# Tuning a nanobody against a DUF7455 domain

A helical histidine stands out at this binding site, with an aromatic ring from the binder resting against it and an aspartate hydrogen-bonded to it. It belongs to the target, a DUF7455 domain-containing protein from Actinomycetes, and the binder is a 122-residue nanobody. All structures and binding effects described here are computed, not measured.

Target sequence: MNVSSVLNQSASQAVEPLNVADRCDLCGARAYMRAVLMNGPLLFCAHHGKANLEALRAQALRIDDFTDELD

Starting nanobody: QVQLQESGGGLVQPGGSLRLSCAASGFTSRIITMYWVRQAPGEGREWVSVIRISRGSTYYADSVKGRFTIARDNVKNTLYLLMDSLKSDDTAVYYCAALVFDPRTDLLSIHWGQGTQVTVSS

In silico complex, binder last:
Amino acid sequence: MNVSSVLNQSASQAVEPLNVADRCDLCGARAYMRAVLMNGPLLFCAHHGKANLEALRAQALRIDDFTDELD
Amino acid sequence: QVQLQESGGGLVQPGGSLRLSCAASGFTSRIITMYWVRQAPGEGREWVSVIRISRGSTYYADSVKGRFTIARDNVKNTLYLLMDSLKSDDTAVYYCAALVFDPRTDLLSIHWGQGTQVTVSS
Repeated sequence: MNVSSVLNQSASQAVEPLNVADRCDLCGARAYMRAVLMNGPLLFCAHHGKANLEALRAQALRIDDFTDELD
Repeated sequence: QVQLQESGGGLVQPGGSLRLSCAASGFTSRIITMYWVRQAPGEGREWVSVIRISRGSTYYADSVKGRFTIARDNVKNTLYLLMDSLKSDDTAVYYCAALVFDPRTDLLSIHWGQGTQVTVSS
């Protein structure tokens, strides 16, 4: 696998889903949002993720938002 | 209430070294992530280095990798940026920033220091 192939695969694929083992870094509840920072991801439950979305967008490279799966 | 105070900036020749410090006070146990951010004249802010407090993981912008080191002293609640092999392009105001979680409101907020000037000039 060359670098170009890896980059194309990352760009064309859906982001990795979150599951029951993924926990909010603030409270420990199941995570439904991932903020990808330069030094790795922070995970958030729907409550903390939605409450803080603007602050997270200001610093994250990418936000993976799965909170619509709750409805 | 997290408060941040930077120090250690100054005038240095190319190839020189500086150590910046950022003293944190207040509810420092609620800090999630700390940053060094710089702003050169006439430019936007650039993330220089990041440290995630609980896991200790670090990041460096490509422009400073191998020359700058972020470190934290948990006892003193002080963040450092060790800058080696400085170049004229490193001239900027350097800000310390912290991502803070307030459990009373369930909100994150970014707290900024006042900045410290670093000038690299012969």

Residues are numbered sequentially along each chain, not by an antibody scheme. The nanobody's CDR3 meets the target's helical surface, including that histidine, H48, along with H47, A51, N52 and L56. CDR2 lies along target M38 to L42, and CDR1 reaches target L26 and L42. Each trial mutates the baseline, meaning the best design so far.

## CDR3 and CDR1, along the helices and target L26

The first trial, L107D, replaces a CDR3 leucine that rests against target A51. For this variant, predicted affinity declines. No reliable pose emerges, but a plausible reason is that a carboxylate sheds water at a cost that alanine's methyl group cannot repay.

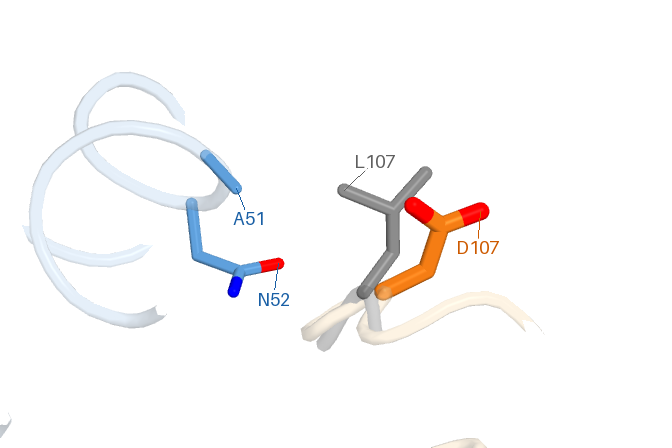
L107D beside target A51 and N52, with the old side chain in gray, the new one in orange and target residues in blue. These views use one predicted model apiece and draw its polar contacts as dashes; the discussion ignores those that don't recur across predictions.

L99F enlarges a CDR3 leucine that only grazes target L42 and Q59. Introduced into the baseline, it produces no net change in predicted binding and is not kept. The ring cannot be placed with confidence, so its contacts are unknown.

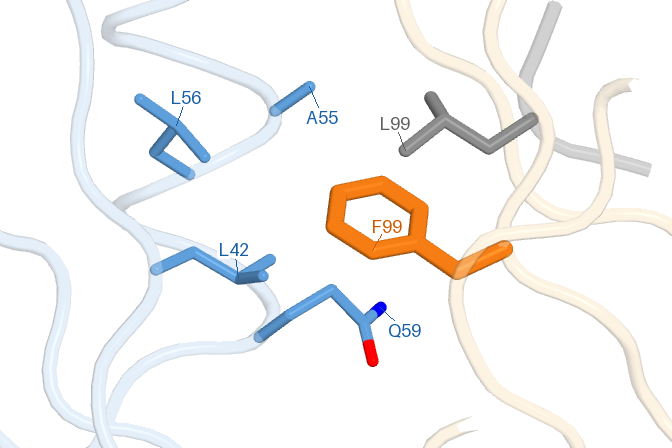
L99F with target L42, A55, L56 and Q59.

Binder F101 lies against target L26 and H48. If F101T is introduced, the computed verdict for binding is impairment. The variant's pose is uncertain, though a small, polar threonine probably cannot cover the leucine and histidine as a broad ring does.

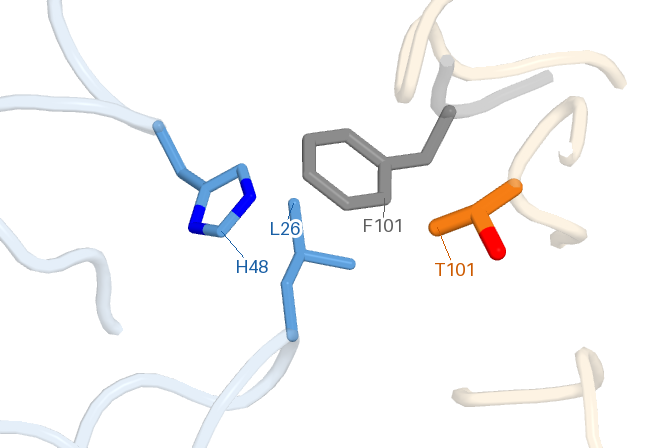
F101T with target L26 and H48.

In CDR1, I32 nestles against target L26 and L42. If you make I32T, predicted binding goes down. There is no dependable structure to inspect, but threonine keeps the branched shape while losing carbon and adding a hydroxyl, which likely suits these leucines poorly.

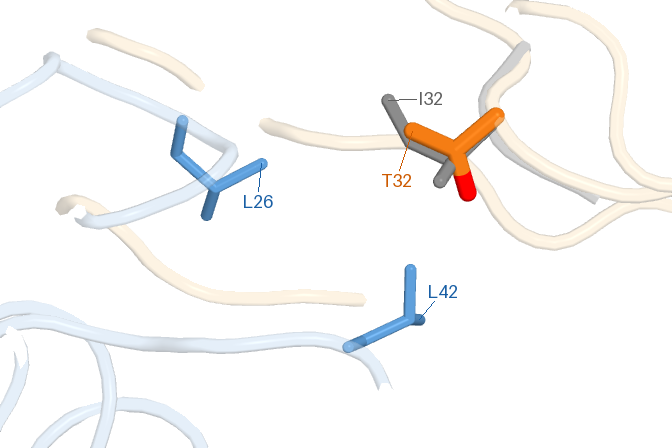
I32T, laid onto the baseline's pose, with target L26 and L42.

L107Y puts a large aromatic side chain in place of the leucine touching target A51. This variant is predicted to be a worse binder than the baseline. Its contacts are unresolved, and tyrosine may be too bulky or too polar for the spot.

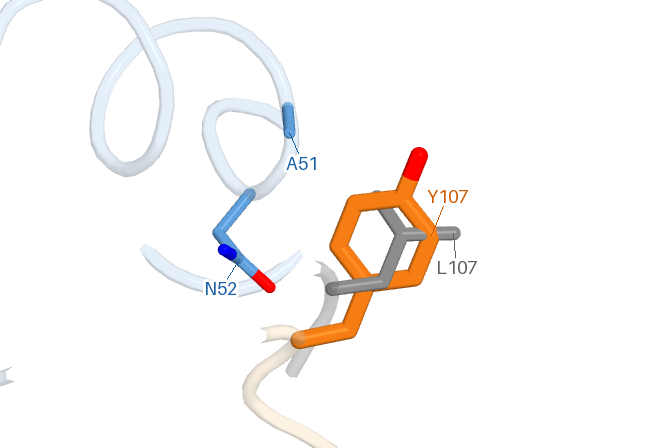
L107Y with target A51 and N52.

## The rim of the interface

P103R changes a CDR3 proline that has no consistent contact with the target. The modelled outcome for engagement is no change, so proline stays. The arginine variant has no trustworthy pose, but the position may simply lie too far from the target to matter.

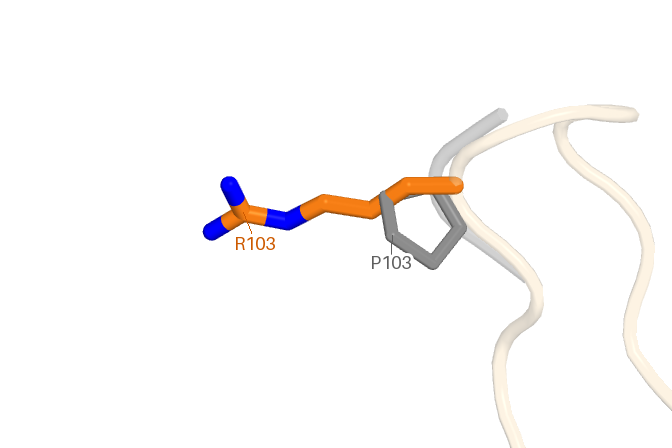
P103R, with no target residue close enough to be drawn.

R55K swaps one positive side chain for another in CDR2, where the arginine just brushes target D25. Predicted affinity holds steady, and the baseline stands. Lysine makes no lasting contact, which suggests that the arginine's glancing touch contributes little.

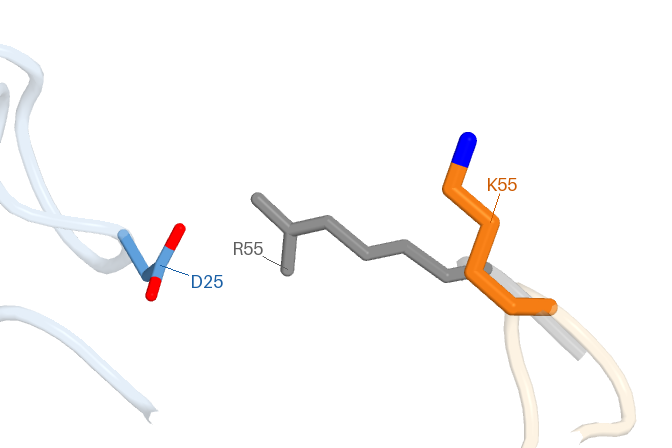
R55K with target D25.

## The helical face and the neighboring N39 loop

F101P exchanges the ring lying on target L26 and H48 for proline. In the baseline, this mutation produces a loss in predicted binding. No clear pose results. As with threonine, lost ring contact is the likely cause, and proline may also distort CDR3.

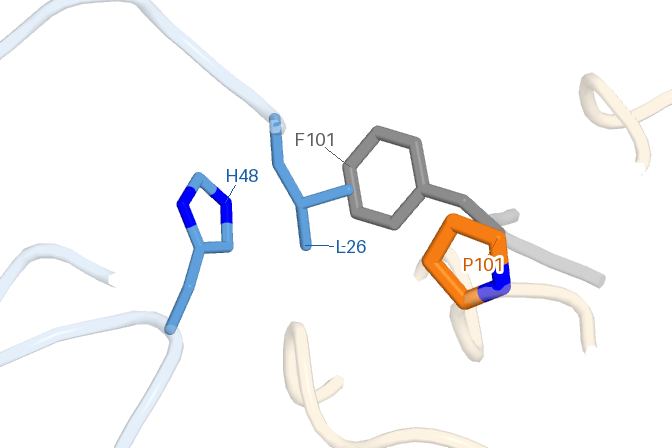
F101P, superimposed on the baseline's pose, with target L26 and H48.

Binder D106 sits against target H47 and H48 and hydrogen-bonds to them, while a backbone hydrogen bond links it to target N52. With D106N, the predicted verdict is impaired binding. The new geometry is uncertain. Because asparagine is nearly the same size, the result hints that the histidines favor a negative charge, or a side chain whose tips both accept hydrogen bonds.

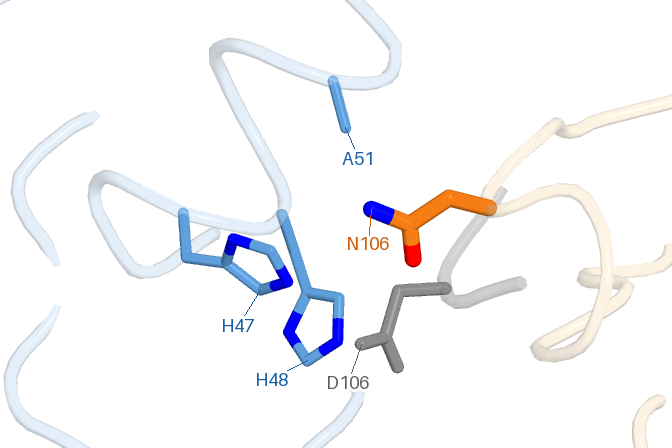
D106N with target H47, H48 and A51.

In CDR2, I51 scarcely reaches target N39. If you make I51Y, computed binding stays put, and the mutation is not adopted. Tyrosine finds no steady partner, and binder L107 loses its contact with target A51. The contacts do not explain why that loss carries no apparent cost.

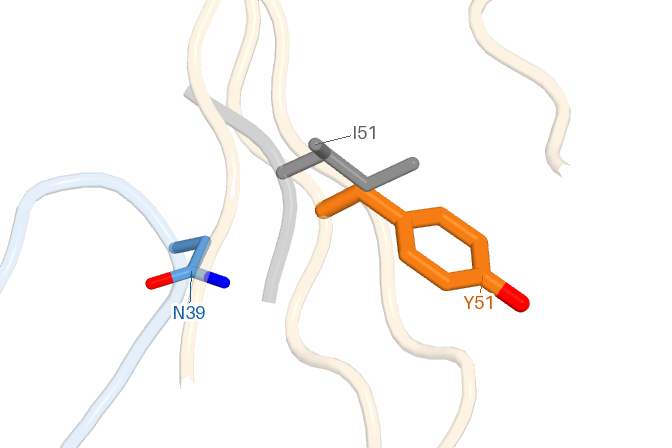
I51Y with target N39.

F101L replaces the ring against target L26 and H48 with an aliphatic side chain. The variant is expected to bind less well than the baseline. Its pose is not dependable, but with threonine, proline and leucine all falling short, the position seems to need the size or flat face of a ring, beyond hydrophobicity alone.

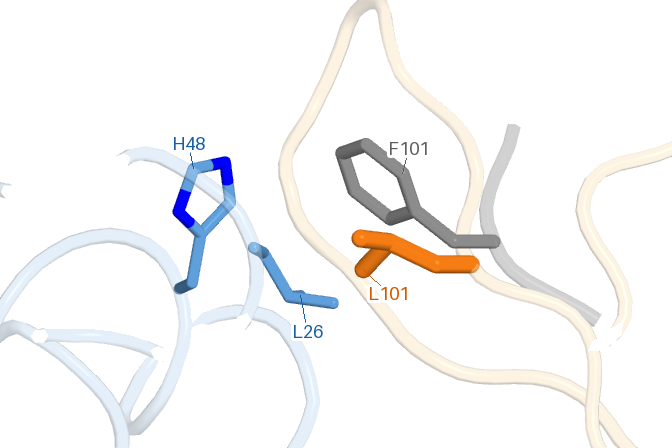
F101L, overlaid on the baseline's pose, with target L26 and H48.

D106L puts a hydrocarbon where aspartate hydrogen-bonds to target H47 and H48. The predicted outcome for engagement is a loss. The complex cannot be modelled confidently, but leucine's side chain forms no hydrogen bonds, and together with D106N this points to the carboxylate as the useful feature.

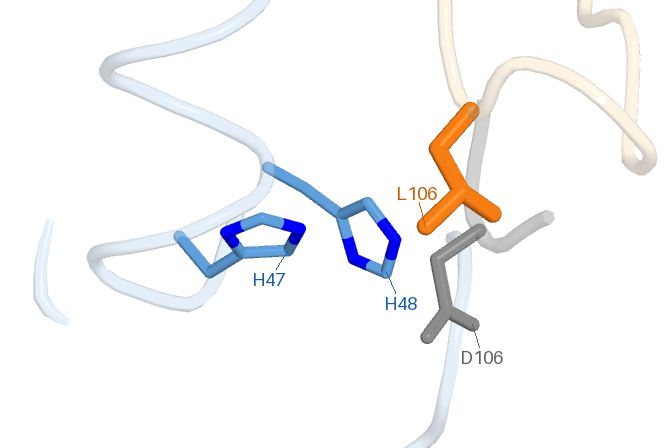
D106L with target H47 and H48.

L107T shortens the side chain that leans on target A51. For this variant, modelled affinity declines, with no settled pose. Aspartate, tyrosine and threonine all add polarity and change the shape, so a nonpolar leucine may simply fit best. Since I51Y loses the A51 contact without penalty, L107 may also help to shape its own loop.

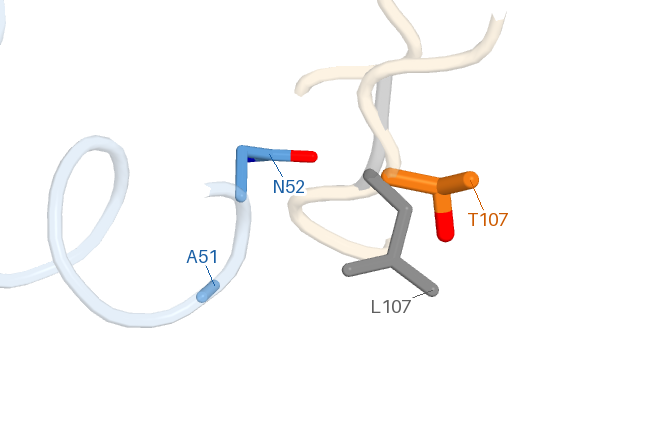
L107T, placed on the baseline's pose, with target A51 and N52.

## The target's L37 to L42 segment and nearby Q59

The baseline is still the starting nanobody. T33E introduces a longer, acidic side chain in CDR1, where threonine lightly touches target L37 and L42. It produces a large gain in predicted binding, and the variant becomes the baseline.

E33 itself only skims target L37 and N39. Elsewhere, binder R52 gains a hydrogen bond to the backbone of target G40 and gives up its salt bridge with target D25, while binder L107 and L108 lose their packing against target A51 and L56, respectively. The glutamate may steer R52 toward the target's backbone, but the contacts do not readily explain so large a gain.

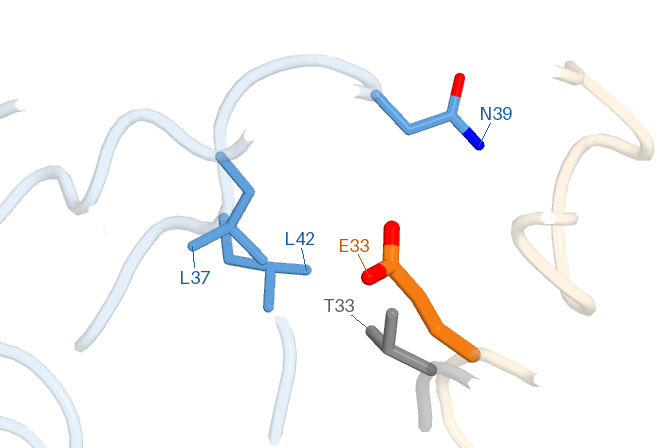
T33E with target L37, N39 and L42.

In CDR2, Y59 lies across target M38 and N39. If Y59D is added to the T33E baseline, the predicted verdict for binding is severe impairment. Aspartate hardly reaches either residue. The likely cost is the lost aromatic surface, since a short, charged side chain is a poor partner for methionine.

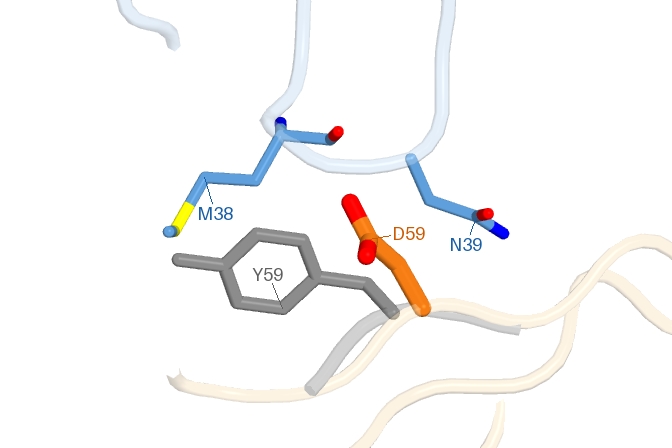
Y59D with target M38 and N39.

L99F is now tried alongside T33E, in a baseline where the leucine makes only faint contact with target L42. If you make this mutation here, predicted binding goes up, and it is carried forward.

F99 rests against target Q59, while binder I110 loses its contact with that residue. Binder L108 gains packing against target L26 and recovers it against L56. The larger ring plausibly seats CDR3 more snugly. Because the same mutation is neutral in the starting nanobody, its benefit appears to depend on T33E.

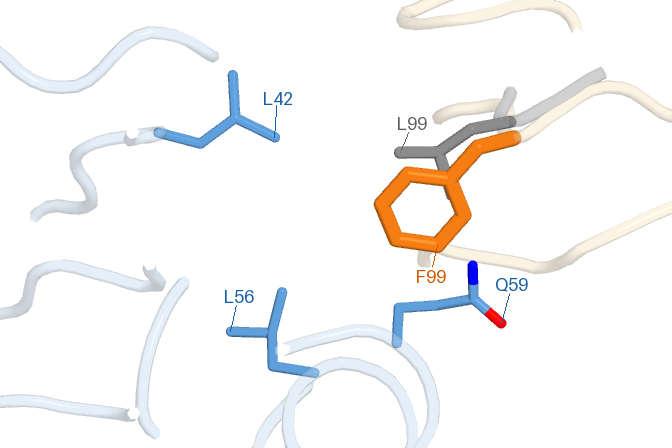
L99F in the T33E baseline, with target L42, L56 and Q59.

## What the target wants from a binder

The best design overall is T33E/L99F. It is predicted to bind far better than the starting nanobody, and its interface is modelled with moderate confidence.

Final nanobody: QVQLQESGGGLVQPGGSLRLSCAASGFTSRIIEMYWVRQAPGEGREWVSVIRISRGSTYYADSVKGRFTIARDNVKNTLYLLMDSLKSDDTAVYYCAAFVFDPRTDLLSIHWGQGTQVTVSS

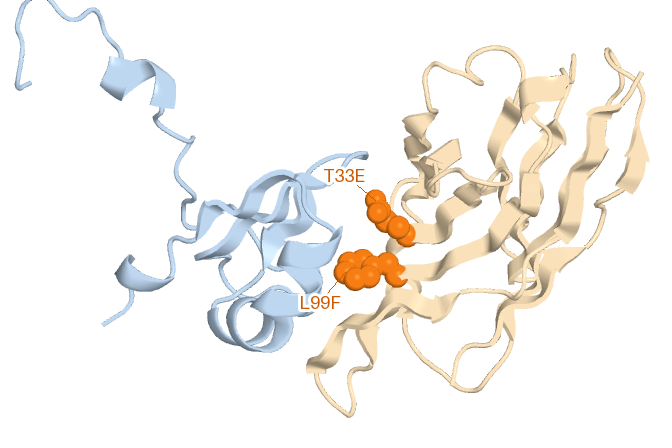
The whole final complex, with the target in pale blue, the binder in pale orange and the side chains changed by T33E/L99F as orange spheres.

On the helical face, the predictions favor an aromatic ring at binder position 101, against target L26 and H48, and an aspartate at 106, hydrogen-bonded to target H47 and H48. They also favor leucine at 107, although its contact with target A51 does not persist. Binder L108, never mutated here, packs against target L26, F44, N52 and L56 and makes a backbone hydrogen bond to N52.

Along the target's strands and loop, the predictions favor a nonpolar isoleucine at binder position 32, beside target L42, and a broad tyrosine at 59, over target M38 and N39. Glutamate at 33 brings the largest predicted gain, and with it in place, phenylalanine is preferred at 99, against target Q59. In the final model, binder R52 hydrogen-bonds to the backbone of target N39, G40 and P41, and binder R30, W47, V50 and S57 add further contacts, though no trial tests these positions.

The predictions argue against removing the rings at 59 and 101, neutralizing 106, or putting polar side chains at 32 and 107. The mutations tried at 51, 55 and 103 make little difference, but L99F suggests that a neutral mutation can be worth another trial once the baseline has changed.